# Side-chain swaps in a nanobody against a Moorena SPOR domain protein

Target, a SPOR domain-containing protein from an unclassified Moorena: MPKQQVVTGHKTTAPPPSQSTKINYYVILDDGSSSGLAKARKIVPGAFLGRFPQGMRIQMGAFRNEAKANALANQLRQQGMSVSIYIP

Starting binder, a 117-residue nanobody: QLQLVESGGGLVQAGGSMRLSCAASGSISGYDQGWHRQAPGKQRELVAAIILGMTVYDDSVKGRFTISRDNTKNTVYLQMNSLKVEDTAVYYCAREEDLGTDDWYYWGQGTQVTVSS

Predicted complex (target, then binder):
């Protein structure tokens, strides 16, 4: 399916959260192995191997919103994964 | 321009259940969506969300609240069971701006949930 692009303006019914486009929160597993990637993709099909300062790691998601990154990281930890949030 | 409208709030006794609905004026399929709440004097906090297709919950509601959605009705739900007085808040639904932008951009007007002892 093609991705939907929304070009509509800002809503006024609630204050929008403040967010910087320059700060990203990368939810990564401490595991960088191919077997770890296969397991990770059963949970998040779009997971992939990325290079980070600590080496190759499985990226589960990348977010501008810290609360979203924290929520995902916490859920993954409850499933027994060793998860870090990398901030460039 | 996407509009979100919450409904289903009201007064309920502790231990009770309530289901909130968030009707969207456009497609919600594939987007991150979430329920947030703000109690008097507190900051707004994420309660439950669908993020990258995964349901996630704040620890204070895990096991009691369930987020779900019906893409054919463009509606997201929050089933709240075993309600506690501390769940009293205005509940907001939100959707990200665009696929992959990850910011909570579209917000509803909120619906009051009041849990009495």
């Amino acid at each position: 399916m093609p991705k939907q692009q929304v070009v509509t303006g800002h809503k006024t019914t609630a204050p929008p959260p403040s967010q910087s486009t320059k700060i990203n929160y990368y939810v990564i597993l401490d595991d960088g192995s191919s077997s770890g990637l296969a397991k990770a993709r059963k949970i998040v099909p779009g997971a992939f191997l990325g290079r980070f300062p600590q080496g190759m790691r499985i990226q589960m998601g990348a977010f501008r919103n810290e609360a979203k990154a924290n929520a995902l990281a916490n859920q993954l930890r409850q499933q027994g994964m060793s998860v870090s949030i990398y901030i460039p | 321009q996407l509009q979100l409208v919450e409904s289903g709030g009201g007064l309920v006794q502790a231990g009770g259940s309530m289901r909130l609905s968030c009707a969207a004026s456009g497609s919600i399929s594939g987007y991150d969506q979430g329920w947030h709440r703000q109690a008097p004097g507190k900051q707004r906090e994420l309660v439950a969300a669908i993020i990258l297709g995964m349901t996630v919950y704040d620890d204070s509601v895990k096991g009691r609240f369930t987020i779900s959605r019906d893409n054919t009705k463009n509606t997201v739900y929050l089933q709240m069971n075993s309600l506690k007085v501390e769940d009293t808040a205005v509940y907001y639904c939100a959707r990200e701006e665009d696929l992959g932008t990850d910011d909570w951009y579209y917000w509803g007007q909120g619906t009051q949930v009041t849990v009495s002892s």

The site centered on target F63, on a strand, with R64 and N65 in the adjoining loop and K68, A71, L72, Q75 and Q78 along a helix. Together with nearby I43 and V44, these offered nonpolar surface beside positive charge.

The starting binder laid CDR2 against the nonpolar surface, while acidic residues from CDR1 and CDR3 met the charges. Numbering is sequential along each chain, not by an antibody scheme. Each candidate was compared with the reference, the best design up to that point. All structures and binding effects came from computation, not measurement.

## L99Q/D103M

Relative to the starting design, predicted binding deteriorated. In CDR3, L99 had lacked a steady contact, while D103 had rested on target Q19. The candidate could not be placed reliably, and neither swap could be blamed alone.

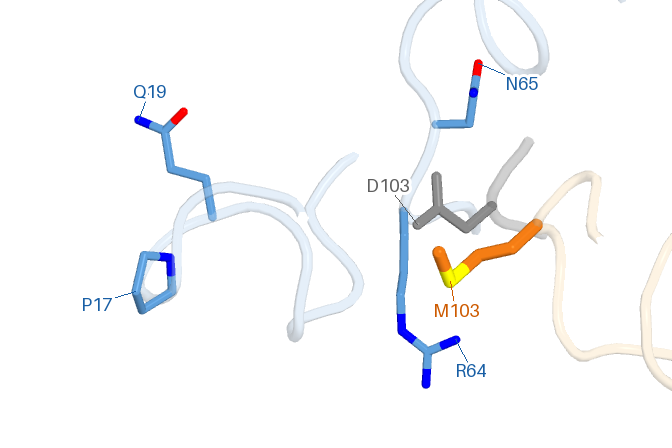
D103M near target P17, Q19, R64 and N65, with the old side chain gray, the new one orange and target residues blue. Throughout, dashed lines are the polar contacts of just the one model drawn; the description keeps to bonds found in a majority of the models.

## L99D

Modelled engagement of the target intensified greatly, and L99D became the reference. Neither side chain made a steady contact, but the pose shifted: binder D102 gained a hydrogen bond to the backbone of target N65, and binder T101 traded its backbone hydrogen bond to target R64 for packing. An extra carboxylate may have suited this basic region from a distance.

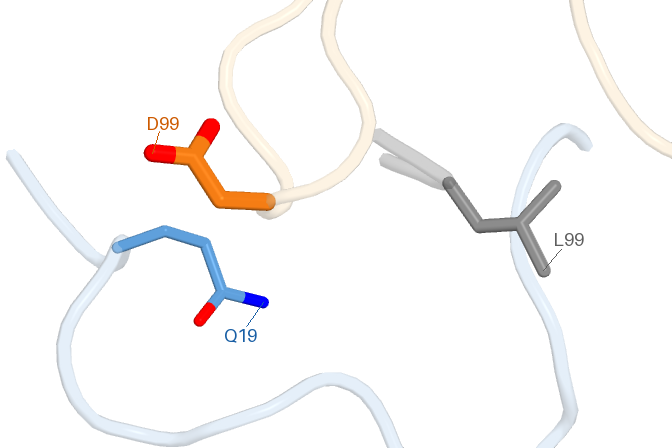
L99D near target Q19, with the old binder laid onto the new pose.

## E96D/D102S

Predicted affinity stood about level with that of the reference, which was retained. The shorter D96 preserved the salt bridge to target K68. Binder D102 had packed against target F63, R64 and K68 and hydrogen-bonded around the loop, whereas S102 only grazed R64. New hydrogen bonds to R64 from binder G100, T101 and D103 may have compensated.

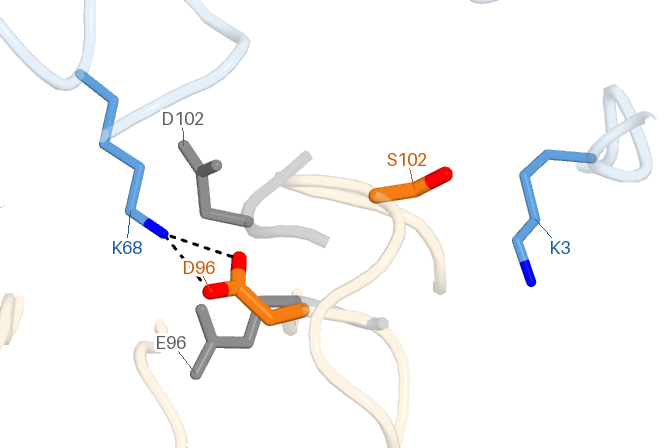
E96D/D102S with target K3 and K68.

## D32H/M54H

The computed interaction suffered badly. Binder D32 had formed a salt bridge with target K68, and M54 had lain among target I43, L72, Q75 and L76. No dependable pose emerged. Histidine offers neither a negative charge nor a flexible nonpolar chain, so either swap could have been responsible.

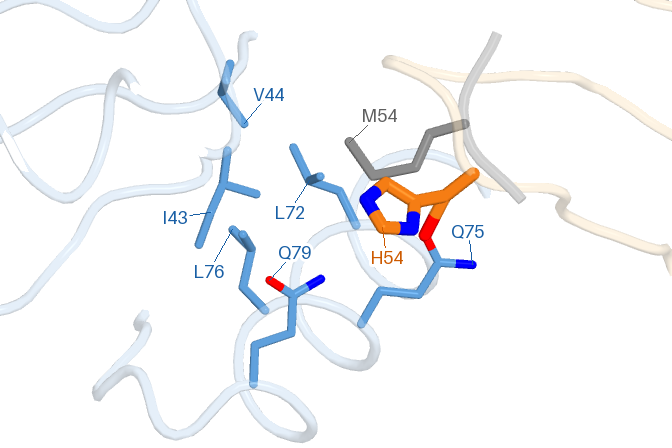
M54H among target I43, L72, Q75 and L76.

## D99R

Predicted binding deteriorated sharply. Arginine, like aspartate, found no steady partner, but in the shifted pose binder L52, K62 and T101 lost packing against target F63, Q78 and R64, respectively, despite gains by binder D102 and D103. Repulsion from the basic site was a plausible cause.

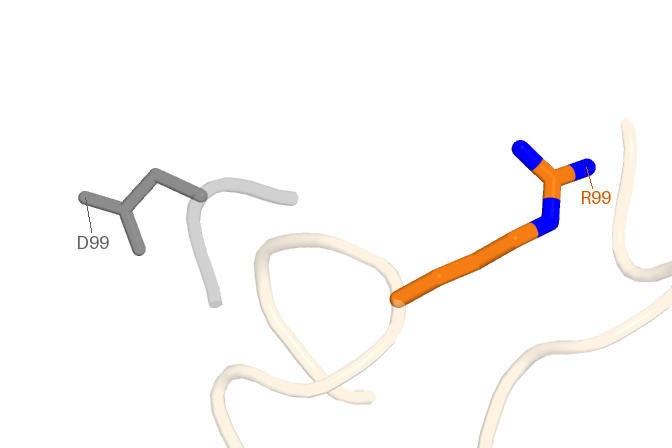
D99R, with no target residue close enough to draw.

## I51F/G100S

Modelled engagement waned steeply, leaving no trustworthy pose. Binder I51 had fitted against target F63 and K68, while G100 had made no steady contact. The phenyl ring may have crowded the interface, or serine may have restricted the CDR3 backbone.

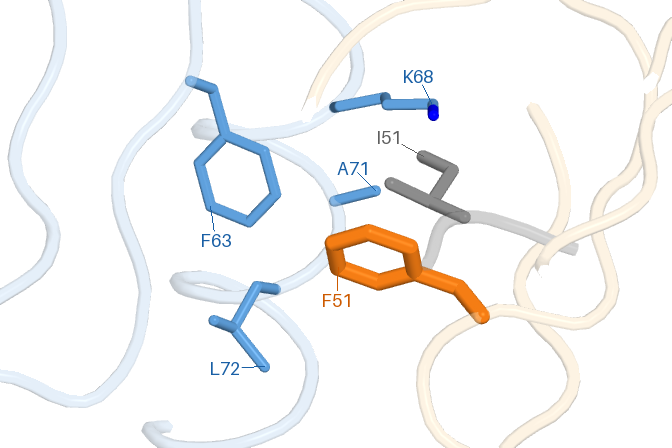
I51F beside target F63, K68, A71 and L72.

## D98R

Predicted affinity stood above that of the reference, and D98R was carried forward. Neither residue touched the target steadily. As the pose moved, the backbone of binder G100 hydrogen-bonded to target R64, and binder framework residue R44 reached target P16 and P17, although some packing was lost elsewhere. The benefit appeared indirect and argued against a simple preference for a more negative CDR3.

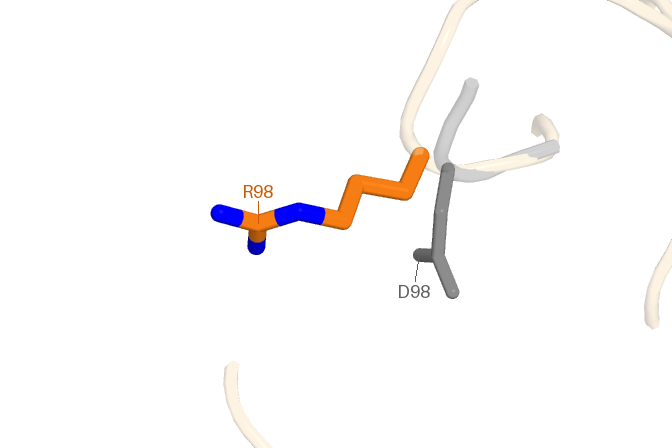
D98R, with the old binder laid onto the new pose.

## E96D/G100Y

The computed interaction suffered severely. D96 again kept the salt bridge to target K68, but Y100 merely brushed target R64, where glycine had made a backbone hydrogen bond. Binder R44 and L52 also lost contacts. Since E96D had been tolerated in another pairing, the bulky tyrosine was the likelier cause, though it was not tested alone.

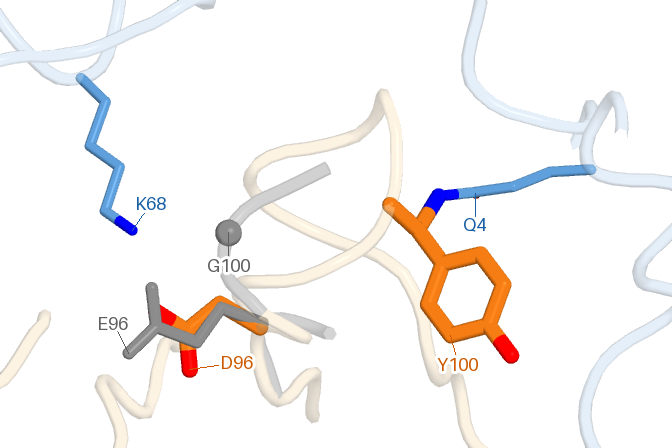
E96D/G100Y with target Q4 and K68.

## D103L

Predicted binding deteriorated greatly. In the current reference, binder D103 packed against target F63, R64, N65 and K68, hydrogen-bonded to the backbone of R64 and N65, and formed a salt bridge with K68. Leucine could supply none of these polar bonds, which probably explained why no reliable pose remained.

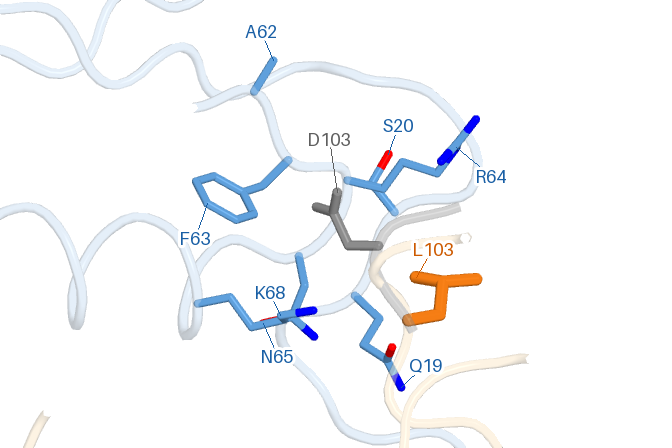
D103L beside target F63, R64, N65 and K68.

## M54V/E97G

Modelled engagement intensified, and both swaps entered the reference. Binder M54 had reached target I43 and L76, whereas the shorter valine settled on target L72. Position 97 had no steady contact before or after. Binder L52 and D102 regained packing against target F63, while binder R44 left target P16 and P17. A more compact CDR2 surface or a more flexible CDR3 could have allowed this reseating.

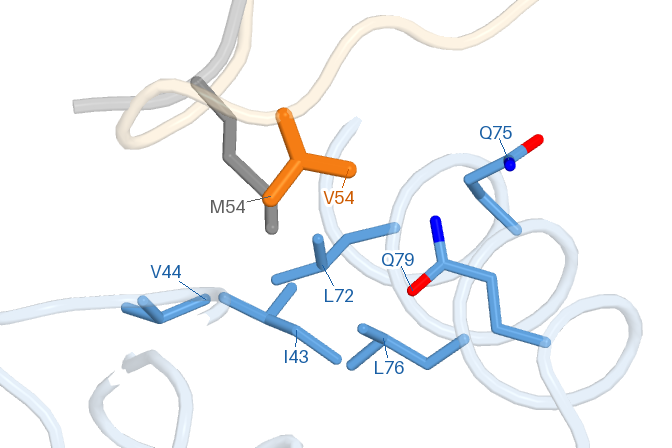
M54V among target I43, L72, Q75 and L76.

## V54Y/V56I

Predicted affinity stood far below that of the reference, and the pose was uncertain. Both valines had lain against the target helix, V54 on L72 and V56 on A71 and Q75. Enlarging them together may have exceeded the available room.

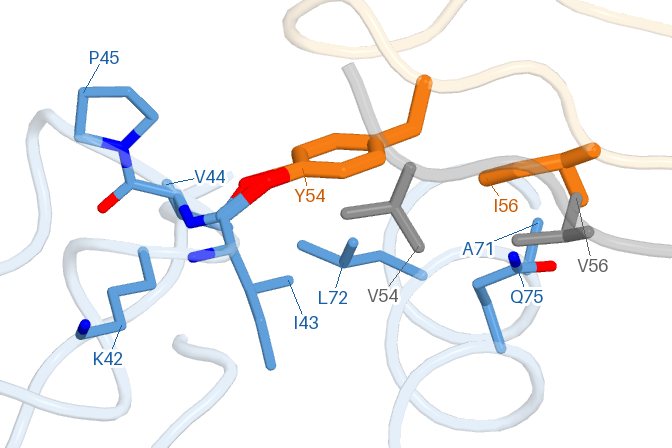
V54Y/V56I near target I43, A71, L72 and Q75.

## I51Q/L52T

The computed interaction suffered heavily, and the binder could not be positioned with confidence. Binder I51 and L52 had both covered target F63, with I51 also meeting target K68. Polar replacements presumably made poorer partners for the aromatic ring and the lysine's hydrocarbon stem.

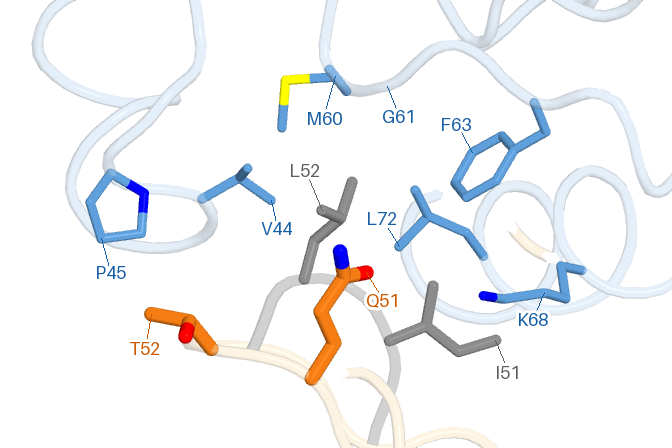
I51Q/L52T laid onto the earlier pose, near target V44, F63, K68 and L72.

## Y105E

Predicted binding persisted essentially unchanged, and the reference kept its tyrosine. Binder Y105 had only skimmed target Q5 and T8, and glutamate made no steady contact, so little appeared to have been lost.

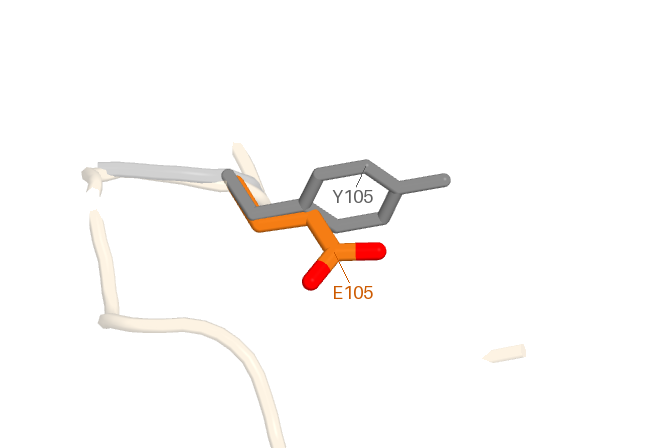
Y105E, with no target residue close enough to draw.

## D99S/T101E

Modelled engagement intensified, making this candidate the reference. Position 99 still lacked a steady contact, but E101 made a backbone hydrogen bond to target R64, which threonine had scarcely touched. Binder I51 gained target L72, and binder D103 took over contacts with target F63 and R64 from D102. The salt bridge between binder E96 and target K68 was lost. Moving the negative charge along the loop may have helped, but the swaps were not separated.

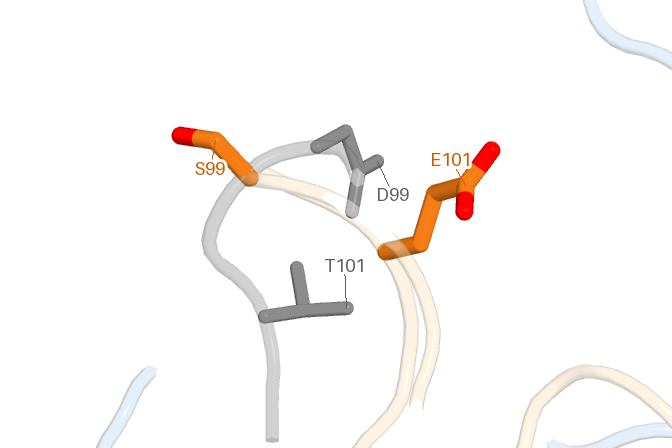
D99S/T101E, with the old binder laid onto the new pose.

## I51D/V56Y

Predicted affinity fell far below that of the reference, with no credible pose. Binder I51 had nestled among target F63, K68 and L72, and V56 against target A71 and Q75. Burying a carboxylate could have been costly even near a lysine, as could forcing tyrosine against the helix.

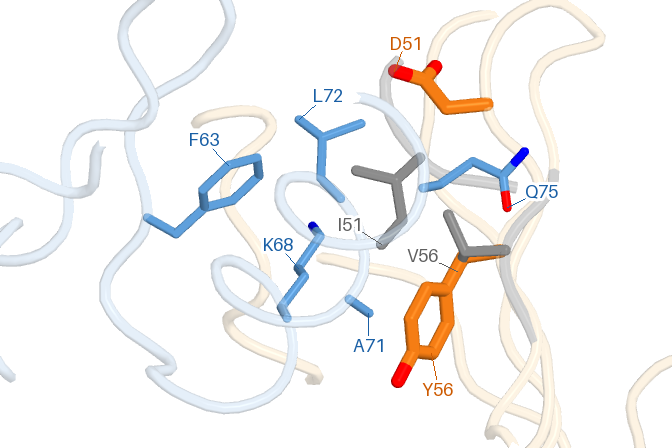
I51D/V56Y laid onto the earlier pose, near target F63, K68, A71, L72 and Q75.

## D103I

The computed interaction suffered greatly. Aspartate had hydrogen-bonded to the backbone of target R64 and N65 and packed against F63 and K68, whereas isoleucine made only glancing contact with N65. Binder E96 recovered its salt bridge to no avail. As with leucine, the missing carboxylate was the likely cause.

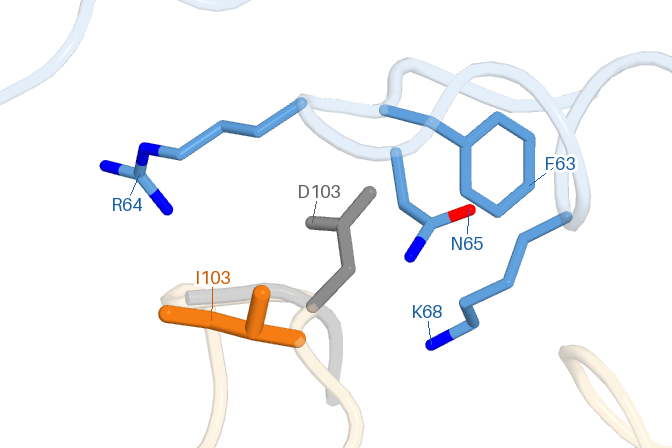
D103I beside target F63, R64, N65 and K68.

## Y105V

Predicted binding deteriorated. Binder Y105 had no steady contact in this reference, while valine packed against target P2 and the salt bridge from binder E96 to target K68 returned. These contacts did not explain the decline.

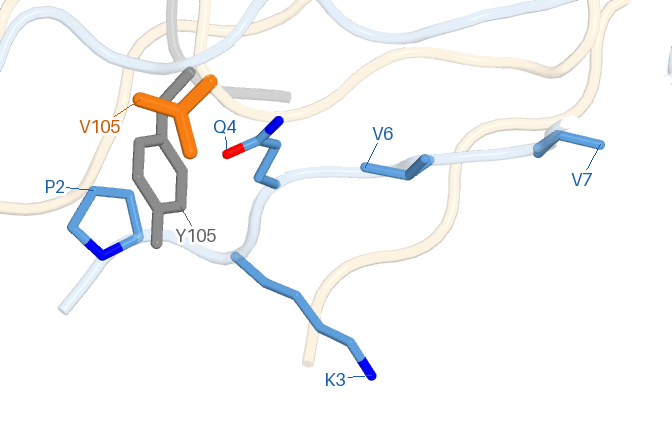
Y105V near target P2, K3, Q4, V6 and V7.

## I51W

Modelled engagement waned drastically, and no dependable pose was found. The space that isoleucine had filled among target F63, K68 and L72 was probably too small for an indole ring, consistent with the earlier candidate carrying I51F.

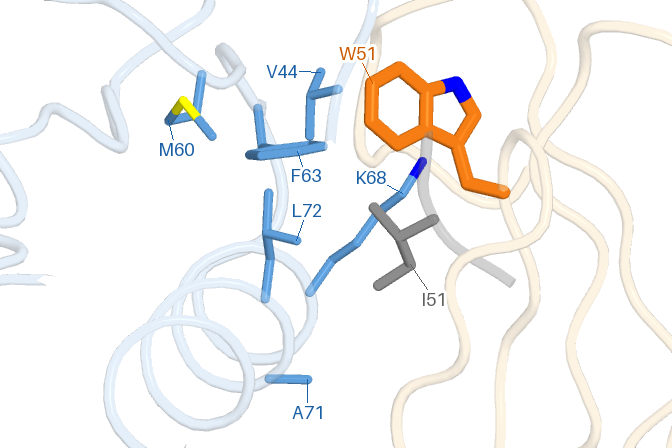
I51W laid onto the earlier pose, near target F63, K68 and L72.

## The best design and what the target favored

The best design carried M54V/E97G/D98R/L99S/T101E relative to the start and ranked far above it in predicted binding, with a confidently modelled interface.

Final sequence: QLQLVESGGGLVQAGGSMRLSCAASGSISGYDQGWHRQAPGKQRELVAAIILGVTVYDDSVKGRFTISRDNTKNTVYLQMNSLKVEDTAVYYCAREGRSGEDDWYYWGQGTQVTVSS

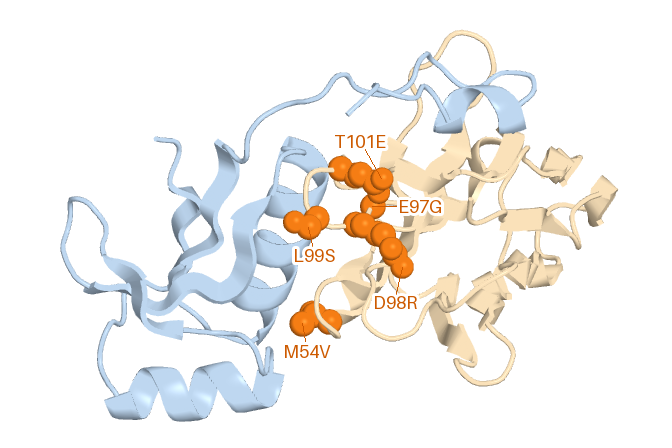
The final complex, with the target pale blue, the binder pale orange and side chains that differ from the start as orange spheres.

The predictions favored a binder with compact aliphatic side chains in CDR2: I51 among target F63, K68 and L72, L52 on target V44, and V54 and V56 along the target helix. Every candidate with an aromatic or polar replacement here fared much worse, although only I51W was tested alone.

On the polar side, they favored aspartate at binder 103, hydrogen-bonded to the backbone of target R64 and N65. Binder D32 paired with target K68, against which binder W104 also packed, while the backbone of binder E101 bonded to target R64 and binder K62 to target Q78. Charge appeared to matter by position, since arginine helped at 98 and hurt at 99. The changes to avoid, by these predictions, were bulk or polarity in the CDR2 patch, an aliphatic residue at 103, a positive charge at 99 and, less certainly, the loss of glycine at 100.